# Minibinder mutations against a Sphingobacterium protein

The target was the bacterial virulence domain-containing protein from Sphingobacterium.

Target sequence: MKKLATLFIIGSIAFHAFAQQRLIDMKYWNNKAVLPLVLYLSGDGGFNSFSNKLCELIAGAGYTVAALDSKNYFWKKKSPKEIAEDISNTLRTLLSSRQNMRLFVVGYSFGADAVPFIVNRLDPVVKKNVKSVVLLEPSVSTDLEIHIADILGRSNIKRSLDVVSEINRMDGVKTGIILGDDEADFPVQKITLKNFTKKYLSGGHHFSGNADQVAKNTVALF

Starting minibinder sequence: MIQVFRLSPDQSDDEQLAVLERLDKARKAKSAKNGKPDIEELDDILDYLMDFKRRGSGTVIIVVDV

Co-folded model of the target and the binder:
Amino acid sequence: MKKLATLFIIGSIAFHAFAQQRLIDMKYWNNKAVLPLVLYLSGDGGFNSFSNKLCELIAGAGYTVAALDSKNYFWKKKSPKEIAEDISNTLRTLLSSRQNMRLFVVGYSFGADAVPFIVNRLDPVVKKNVKSVVLLEPSVSTDLEIHIADILGRSNIKRSLDVVSEINRMDGVKTGIILGDDEADFPVQKITLKNFTKKYLSGGHHFSGNADQVAKNTVALF
Amino acid sequence: MIQVFRLSPDQSDDEQLAVLERLDKARKAKSAKNGKPDIEELDDILDYLMDFKRRGSGTVIIVVDV
Repeated sequence: MKKLATLFIIGSIAFHAFAQQRLIDMKYWNNKAVLPLVLYLSGDGGFNSFSNKLCELIAGAGYTVAALDSKNYFWKKKSPKEIAEDISNTLRTLLSSRQNMRLFVVGYSFGADAVPFIVNRLDPVVKKNVKSVVLLEPSVSTDLEIHIADILGRSNIKRSLDVVSEINRMDGVKTGIILGDDEADFPVQKITLKNFTKKYLSGGHHFSGNADQVAKNTVALF
Repeated sequence: MIQVFRLSPDQSDDEQLAVLERLDKARKAKSAKNGKPDIEELDDILDYLMDFKRRGSGTVIIVVDV
């Protein structure tokens, strides 16, 4: 009787600890910063020179940056629920070790498309800490899978998930959208959020690689 | 099986897109068959495509062992 009860407790503990080992790999800058955690989701190019420089500059402004490489994470289609669960588990761990539990979320291109689906489905304990979202060059649709056919900008395929509708479901979240000056197709007039700011920067979809200008404007929108 | 994908600036946008769609399909089929992506191969493909886009000139030949 007593030995069976002990085995029950040990088995339960081991099972719970095993489940916690499946945190998402992220790249970190400035791990011990006092300012809030910034979650960054890259575009389909991953941690290219623009994304690395952008994260470095945000970290240089005093933030800890945790970055997800969308190229590696989204190699196969992911459901919104799956992504939000993975991100919630990782963020819960990261935030629990910090005195400043405030969270800013930044997404670039493909990452900007994914962010609304994540934020709207975060575990409530994590979501309550989201103070600002900044979307860099979002598009109108996604299927939460990397498509290298889209890399050269030749594809005009509408994907199954509506990004604009999902952005509009981020009620109560301070949201900024930063677009390149050559972008006419993103329907900013369809954004209905009450706490919403739009900004246009020079240099087109890639901002001419001007990570300094992008970082300054991103941080200003936190 | 070796598959070869040729991109050139003298191809039309539709021709380039067709090549990229074939490449993407082949890459995804390989990843599904193996149950995981070949991360180095994916990195190489993306590097070649981004270099092609940045240069705006020259032919790129991408070889994938599917």

All structures were generated by a model and all binding effects were predicted from them, so neither was measured.

Step 1. For the binder carrying I39M, predicted association with the target was strongly favored over the starting design. In binder helix 2, I39 had rested against target N72, and methionine reached target K71 as well, plausibly because it is longer and more flexible. Other contacts also shifted: binder L49 and M50 met target L152, while binder L46 left target K71. The gain may therefore not have been purely local. This variant became the parent.

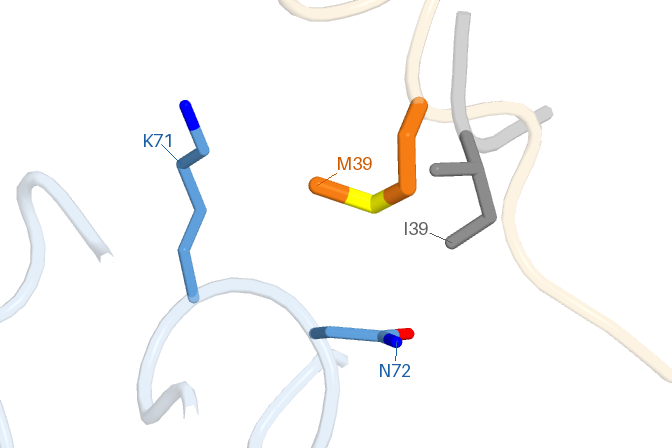
I39M beside target K71 and N72, with the old side chain in gray, the new one in orange and target residues in blue. In every panel, a dashed line is a polar contact in that particular model; the text counts only contacts that most of the models share.

Step 2. The takeaway for L46V+L49F was that predicted binding deteriorated. In helix 2, binder L46 had covered target I148 and I151, whereas the shorter valine met target L152 instead. Binder F49 kept the leucine's contact with target L152 and added R154. Poorer packing on the two isoleucines may have been the cost, but the mutations were not separated. Neither was kept.

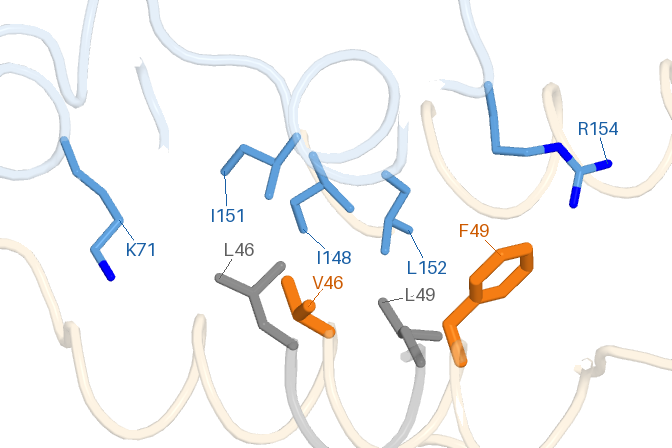
L46V+L49F with target K71, I148, I151, L152 and R154.

Step 3. Per the model, D24H probably impaired recognition of the target severely. In helix 1, binder D24 had lain against target I148 and hydrogen-bonded to its backbone. The variant could not be placed reliably and was dropped. A small carboxylate is a good acceptor for a backbone amide, a role that the bulkier histidine may have been unable to fill.

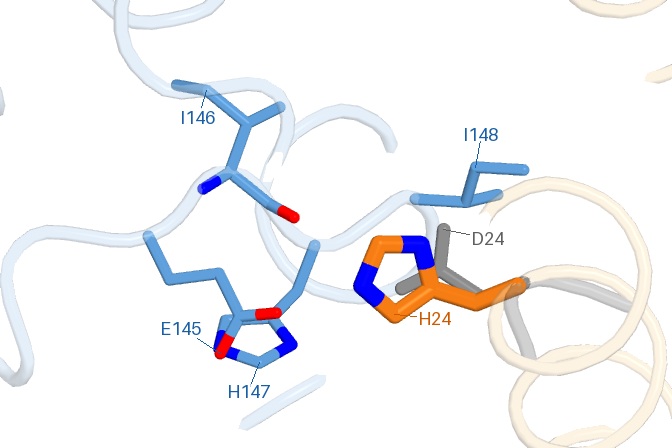
D24H overlaid on the parent's pose, with target E145, I146, H147 and I148.

Step 4. With S31M, modelled association was disfavored relative to the parent. Binder S31, in helix 1, had sat against target W75, and methionine did the same. The larger, more hydrophobic side chain found no new partner, but the contacts did not explain the loss. Serine stayed.

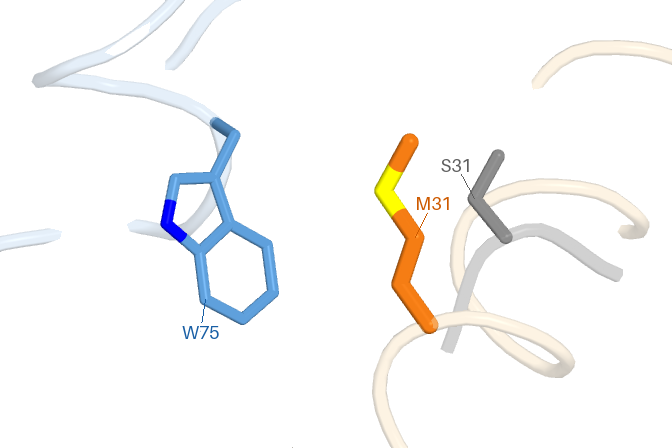
S31M next to target W75.

Step 5. For L20Q+E21A, the prediction was that binding deteriorated sharply. In helix 1, binder L20 had packed against target L152 and R154, while binder E21 only grazed target I157. No dependable pose emerged, and the pair was discarded. A polar glutamine may have suited the leucine's nonpolar contacts poorly, although removing the glutamate could also have been responsible.

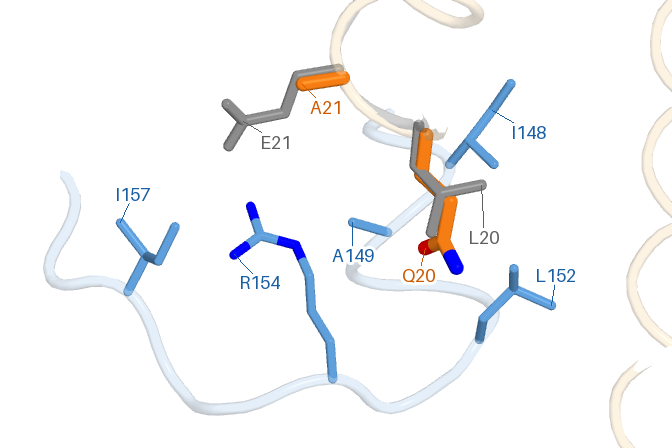
L20Q+E21A with target I148, A149, L152, R154 and I157.

Step 6. The model indicated that K28F+L49F probably left recognition greatly impaired. Binder K28, in helix 1, had formed a salt bridge with target E145 and hydrogen bonds to target H147 and the I146 backbone. Binder L49 had leaned on target L152. Phenylalanine can make none of the lysine's polar bonds, which suggested a cause, but the variant's pose was uncertain and L49F could have contributed. The parent was retained.

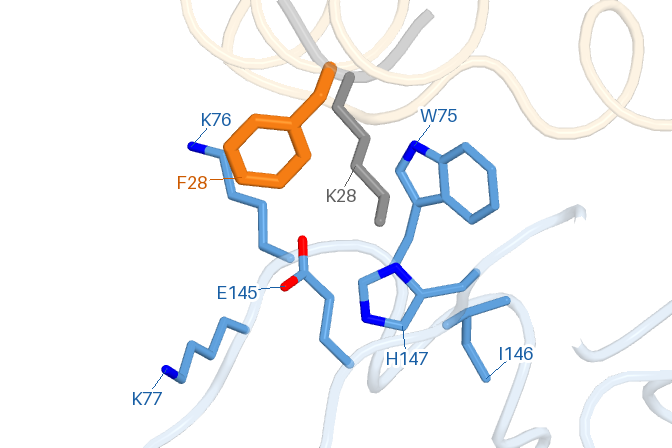
K28F with target W75, K76, K77, E145, I146 and H147.

Step 7. The binder carrying K36I was predicted to associate less favorably than the parent. From a binder loop, K36 had only brushed target W75, and isoleucine made no consistent contact with the target. So small a contact change offered little explanation, and an effect on loop shape remained a guess. The mutation was not kept.

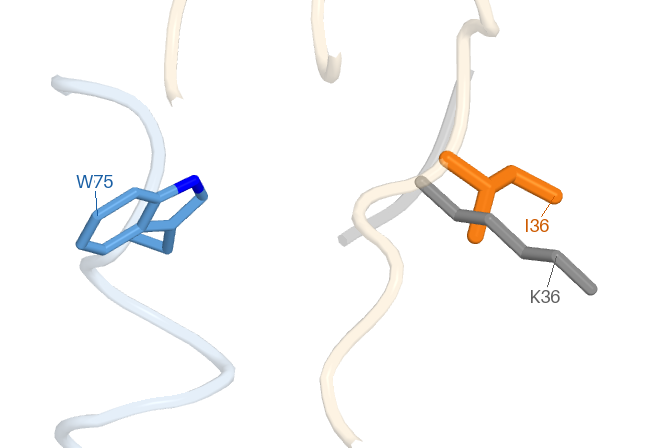
K36I and target W75.

Step 8. The upshot of S31I was weaker predicted binding. Like serine, isoleucine touched target W75, but nearby binder K28 lost its packing on target E145 and its hydrogen bond to the target I146 backbone. New contacts elsewhere, including binder R27 on target I148, evidently did not compensate. Together with S31M, this suggested that larger hydrophobic side chains fitted poorly here, and serine again stayed.

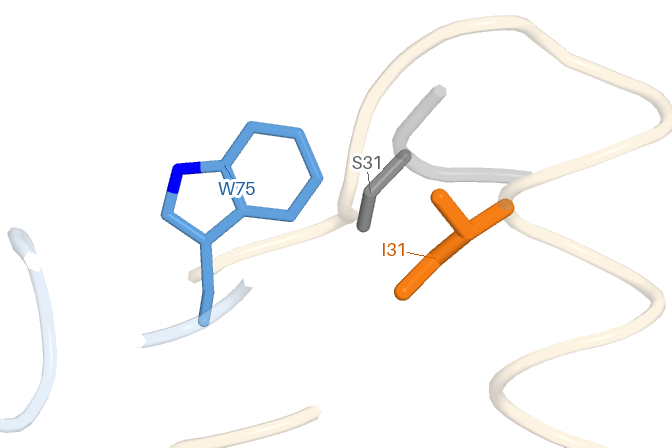
S31I next to target W75.

Step 9. According to the model, E21K probably damaged recognition badly. Binder E21 had made only a glancing contact with target I157, and the variant had no reliable pose, so the contacts did not account for the result. One possibility was that the binder benefited from negative charge near the target loop bearing R154. That would also fit step 5, where alanine removed the charge. The parent was unchanged.

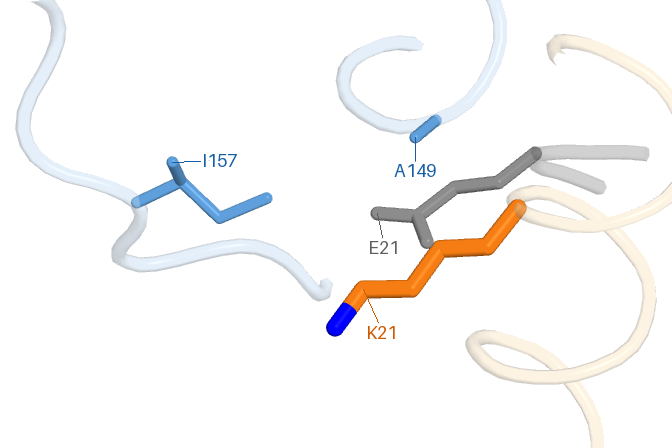
E21K with target A149 and I157.

Step 10. For the binder carrying K53F, computed association was favored over the parent. In helix 2, binder K53 had hydrogen-bonded to the backbone of target L152. Phenylalanine instead packed against target L152 and R154. An aromatic ring can lie against both a leucine and an arginine, which may have outweighed losing that bond and another between binder Q16 and target R154. The parent now carried I39M+K53F.

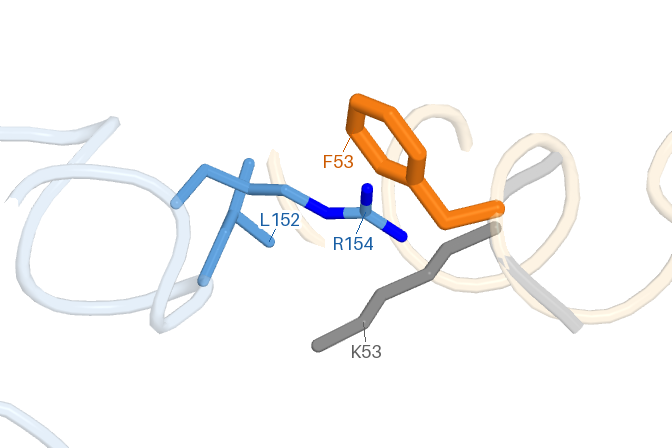
K53F with target L152 and R154.

Step 11. The takeaway for M50K was that predicted binding held steady. Binder M50, in helix 2, had contacted target L152, and lysine preserved that contact. Its aliphatic stem presumably stood in for methionine while the charged tip stayed in solvent. With nothing gained, the mutation was not carried forward.

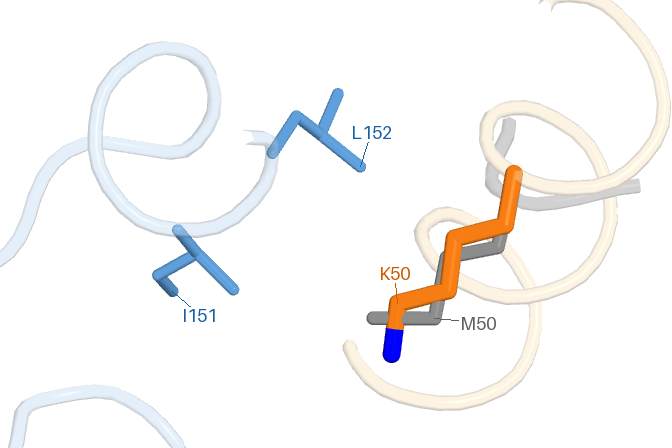
M50K with target I151 and L152.

Step 12. Per the model, D43W probably impaired recognition by a wide margin. Binder D43, in helix 2, had formed a salt bridge with target K71, which tryptophan scarcely touched. A polar partner for the lysine had apparently been traded for a large ring with little to rest on. Binder L17 gained a contact with target S155, but this did not rescue the variant, and aspartate stayed.

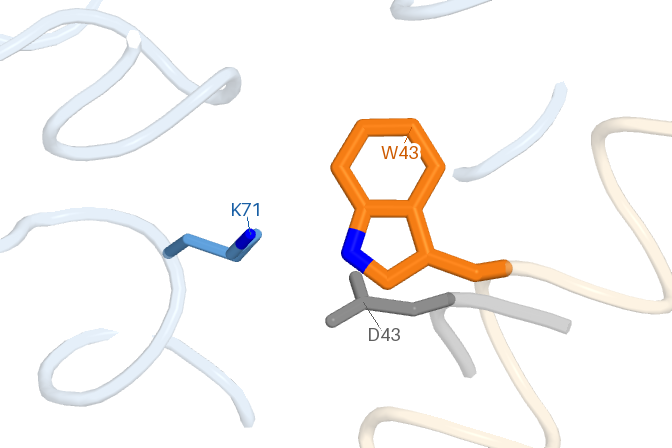
D43W beside target K71.

Step 13. With F53Y, predicted association was on par with the parent. Binder F53 had packed against target L152 and R154, and tyrosine kept only the R154 contact. The tie suggested that an aromatic ring against the arginine was the useful feature and that the hydroxyl was tolerated. The parent kept phenylalanine.

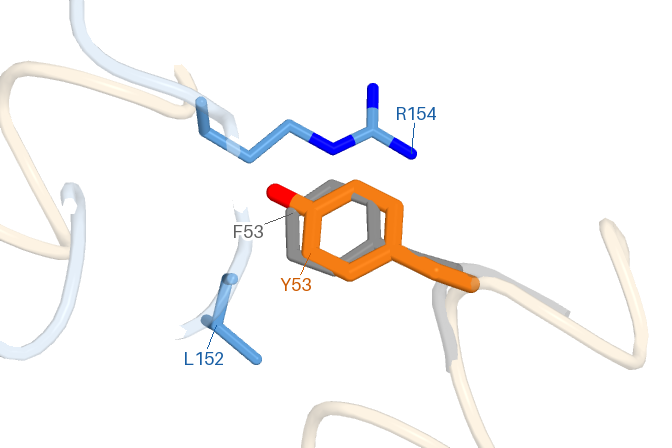
F53Y with target L152 and R154.

Step 14. For K28H, the computed result was that binding deteriorated. Histidine retained the packing on target E145 and the bond to the target I146 backbone, and it added packing and a backbone hydrogen bond at target W75. It lacked the lysine's salt bridge to E145 and its bond to target H147, although binder D24 now bonded to H147. Because histidine is shorter and mostly neutral, lysine's reach and charge seemed to matter more than the added contacts. Lysine was retained.

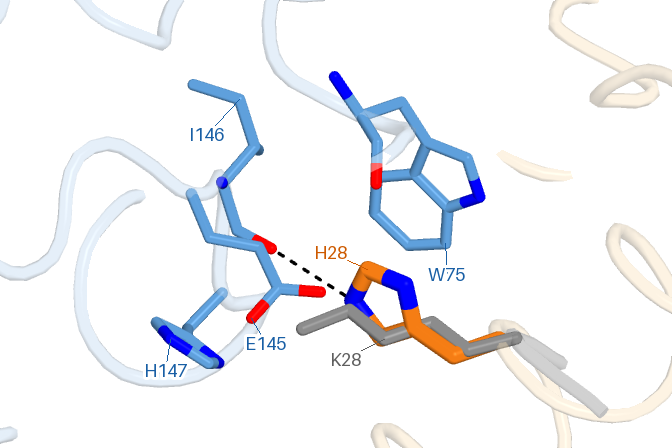
K28H with target W75, E145, I146 and H147.

Step 15. In the model, D43N probably left recognition intact. The salt bridge to target K71 became a hydrogen bond, and binder Q16 regained its bond to target R154. Set beside D43W, this implied that a compact polar partner for K71 could suffice without a negative charge. The parent kept aspartate.

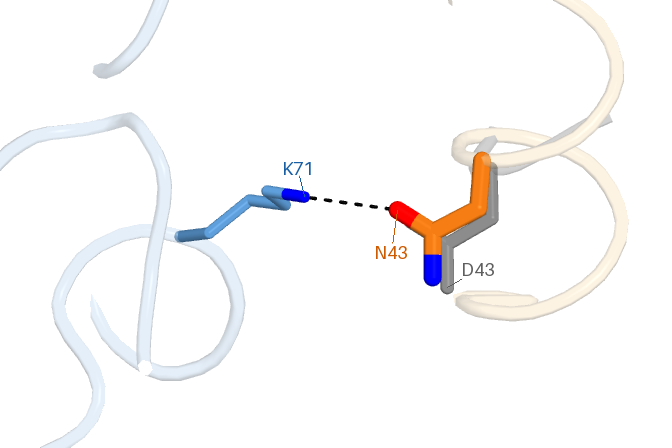
D43N beside target K71.

Step 16. The binder carrying R27M+M50S was predicted to associate more favorably than the parent. In helix 1, binder R27 had only skimmed target W75, I146 and I148, whereas methionine settled against W75. Binder K28 also gained packing on W75, while losing its bond to target H147. At binder position 50, serine gave up most of the contact with target L152. Methionine pairs well with aromatic rings, making the W75 contact a plausible source of the gain, but neither mutation was tested alone. Both entered the parent.

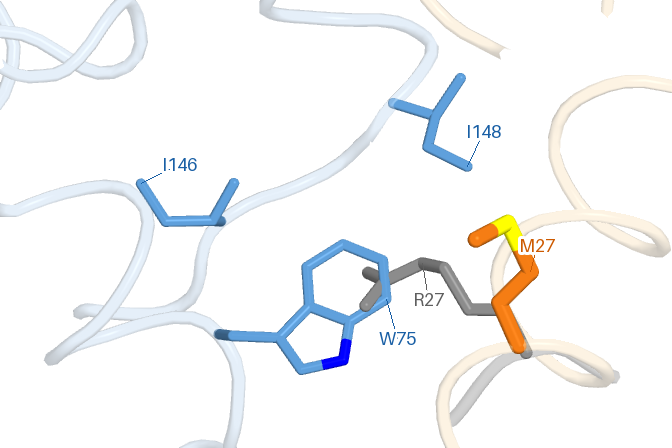
R27M with target W75, I146 and I148.

Step 17. The upshot of L20F was poorer predicted binding. Phenylalanine touched target A149, L152 and R154, just as leucine had. However, target R154 lost its salt bridge with binder D13 and its hydrogen bond with binder Q16, and binder D24 no longer packed against target I148. The larger ring may have displaced these helix 1 neighbors from their partners. Leucine stayed.

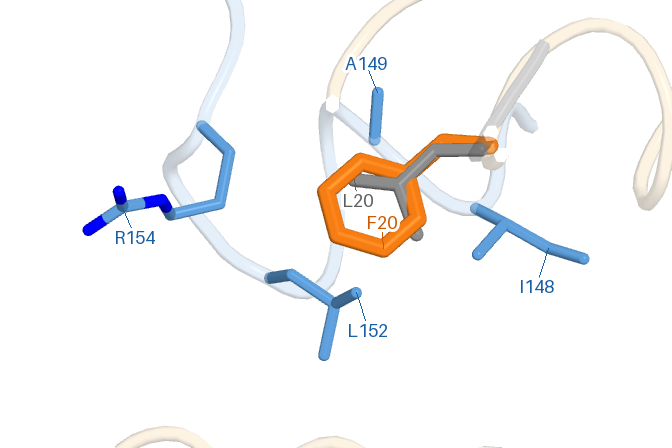
L20F with target I148, A149, L152 and R154.

The best design came from step 16 and carried R27M+I39M+M50S+K53F. It was predicted to bind far better than the starting design, and its interface was modelled with confidence.

Final sequence: MIQVFRLSPDQSDDEQLAVLERLDKAMKAKSAKNGKPDMEELDDILDYLSDFFRRGSGTVIIVVDV

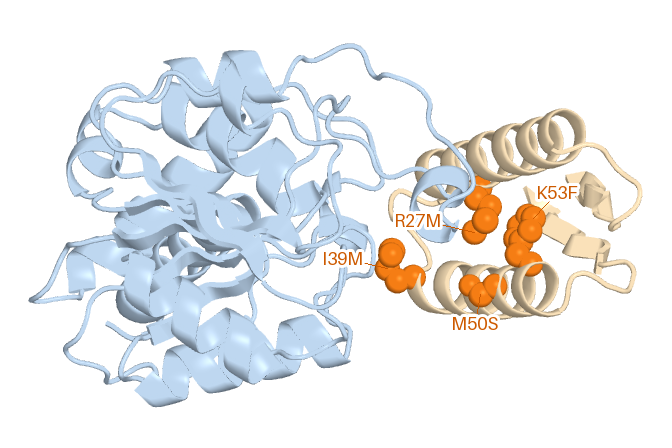
The final complex, with the target in pale blue, the binder in pale orange and the side chains changed by R27M+I39M+M50S+K53F as orange spheres.

Overall, the predictions favored a hydrophobic face on two binder helices, with L20, L23, L42, L46 and L49 covering target I148, A149, I151 and L152. Leucine was preferred to phenylalanine at binder position 20. Beside this core, they favored methionine at binder position 39 against target K71 and N72, and phenylalanine or tyrosine at binder position 53 against target R154. Target W75 was best served by a small serine at binder position 31 and possibly by binder M27, which was tested only together with M50S. Binder position 50 appeared permissive.

The favored polar contacts were binder D24 to the target I148 backbone, a long, positively charged binder K28 to target E145, and aspartate or asparagine at binder position 43 to target K71. Binder D13 and Q16 also engaged target R154 in the best design, though neither was varied.

The predictions argued against lysine at binder position 21, histidine at 24 or 28, larger hydrophobic side chains at 31 or 43, and isoleucine at 36. They also disfavored L20Q+E21A and both pairs containing L49F. Hydrophobic mutations seemed to help where they added packing and spared the salt bridges.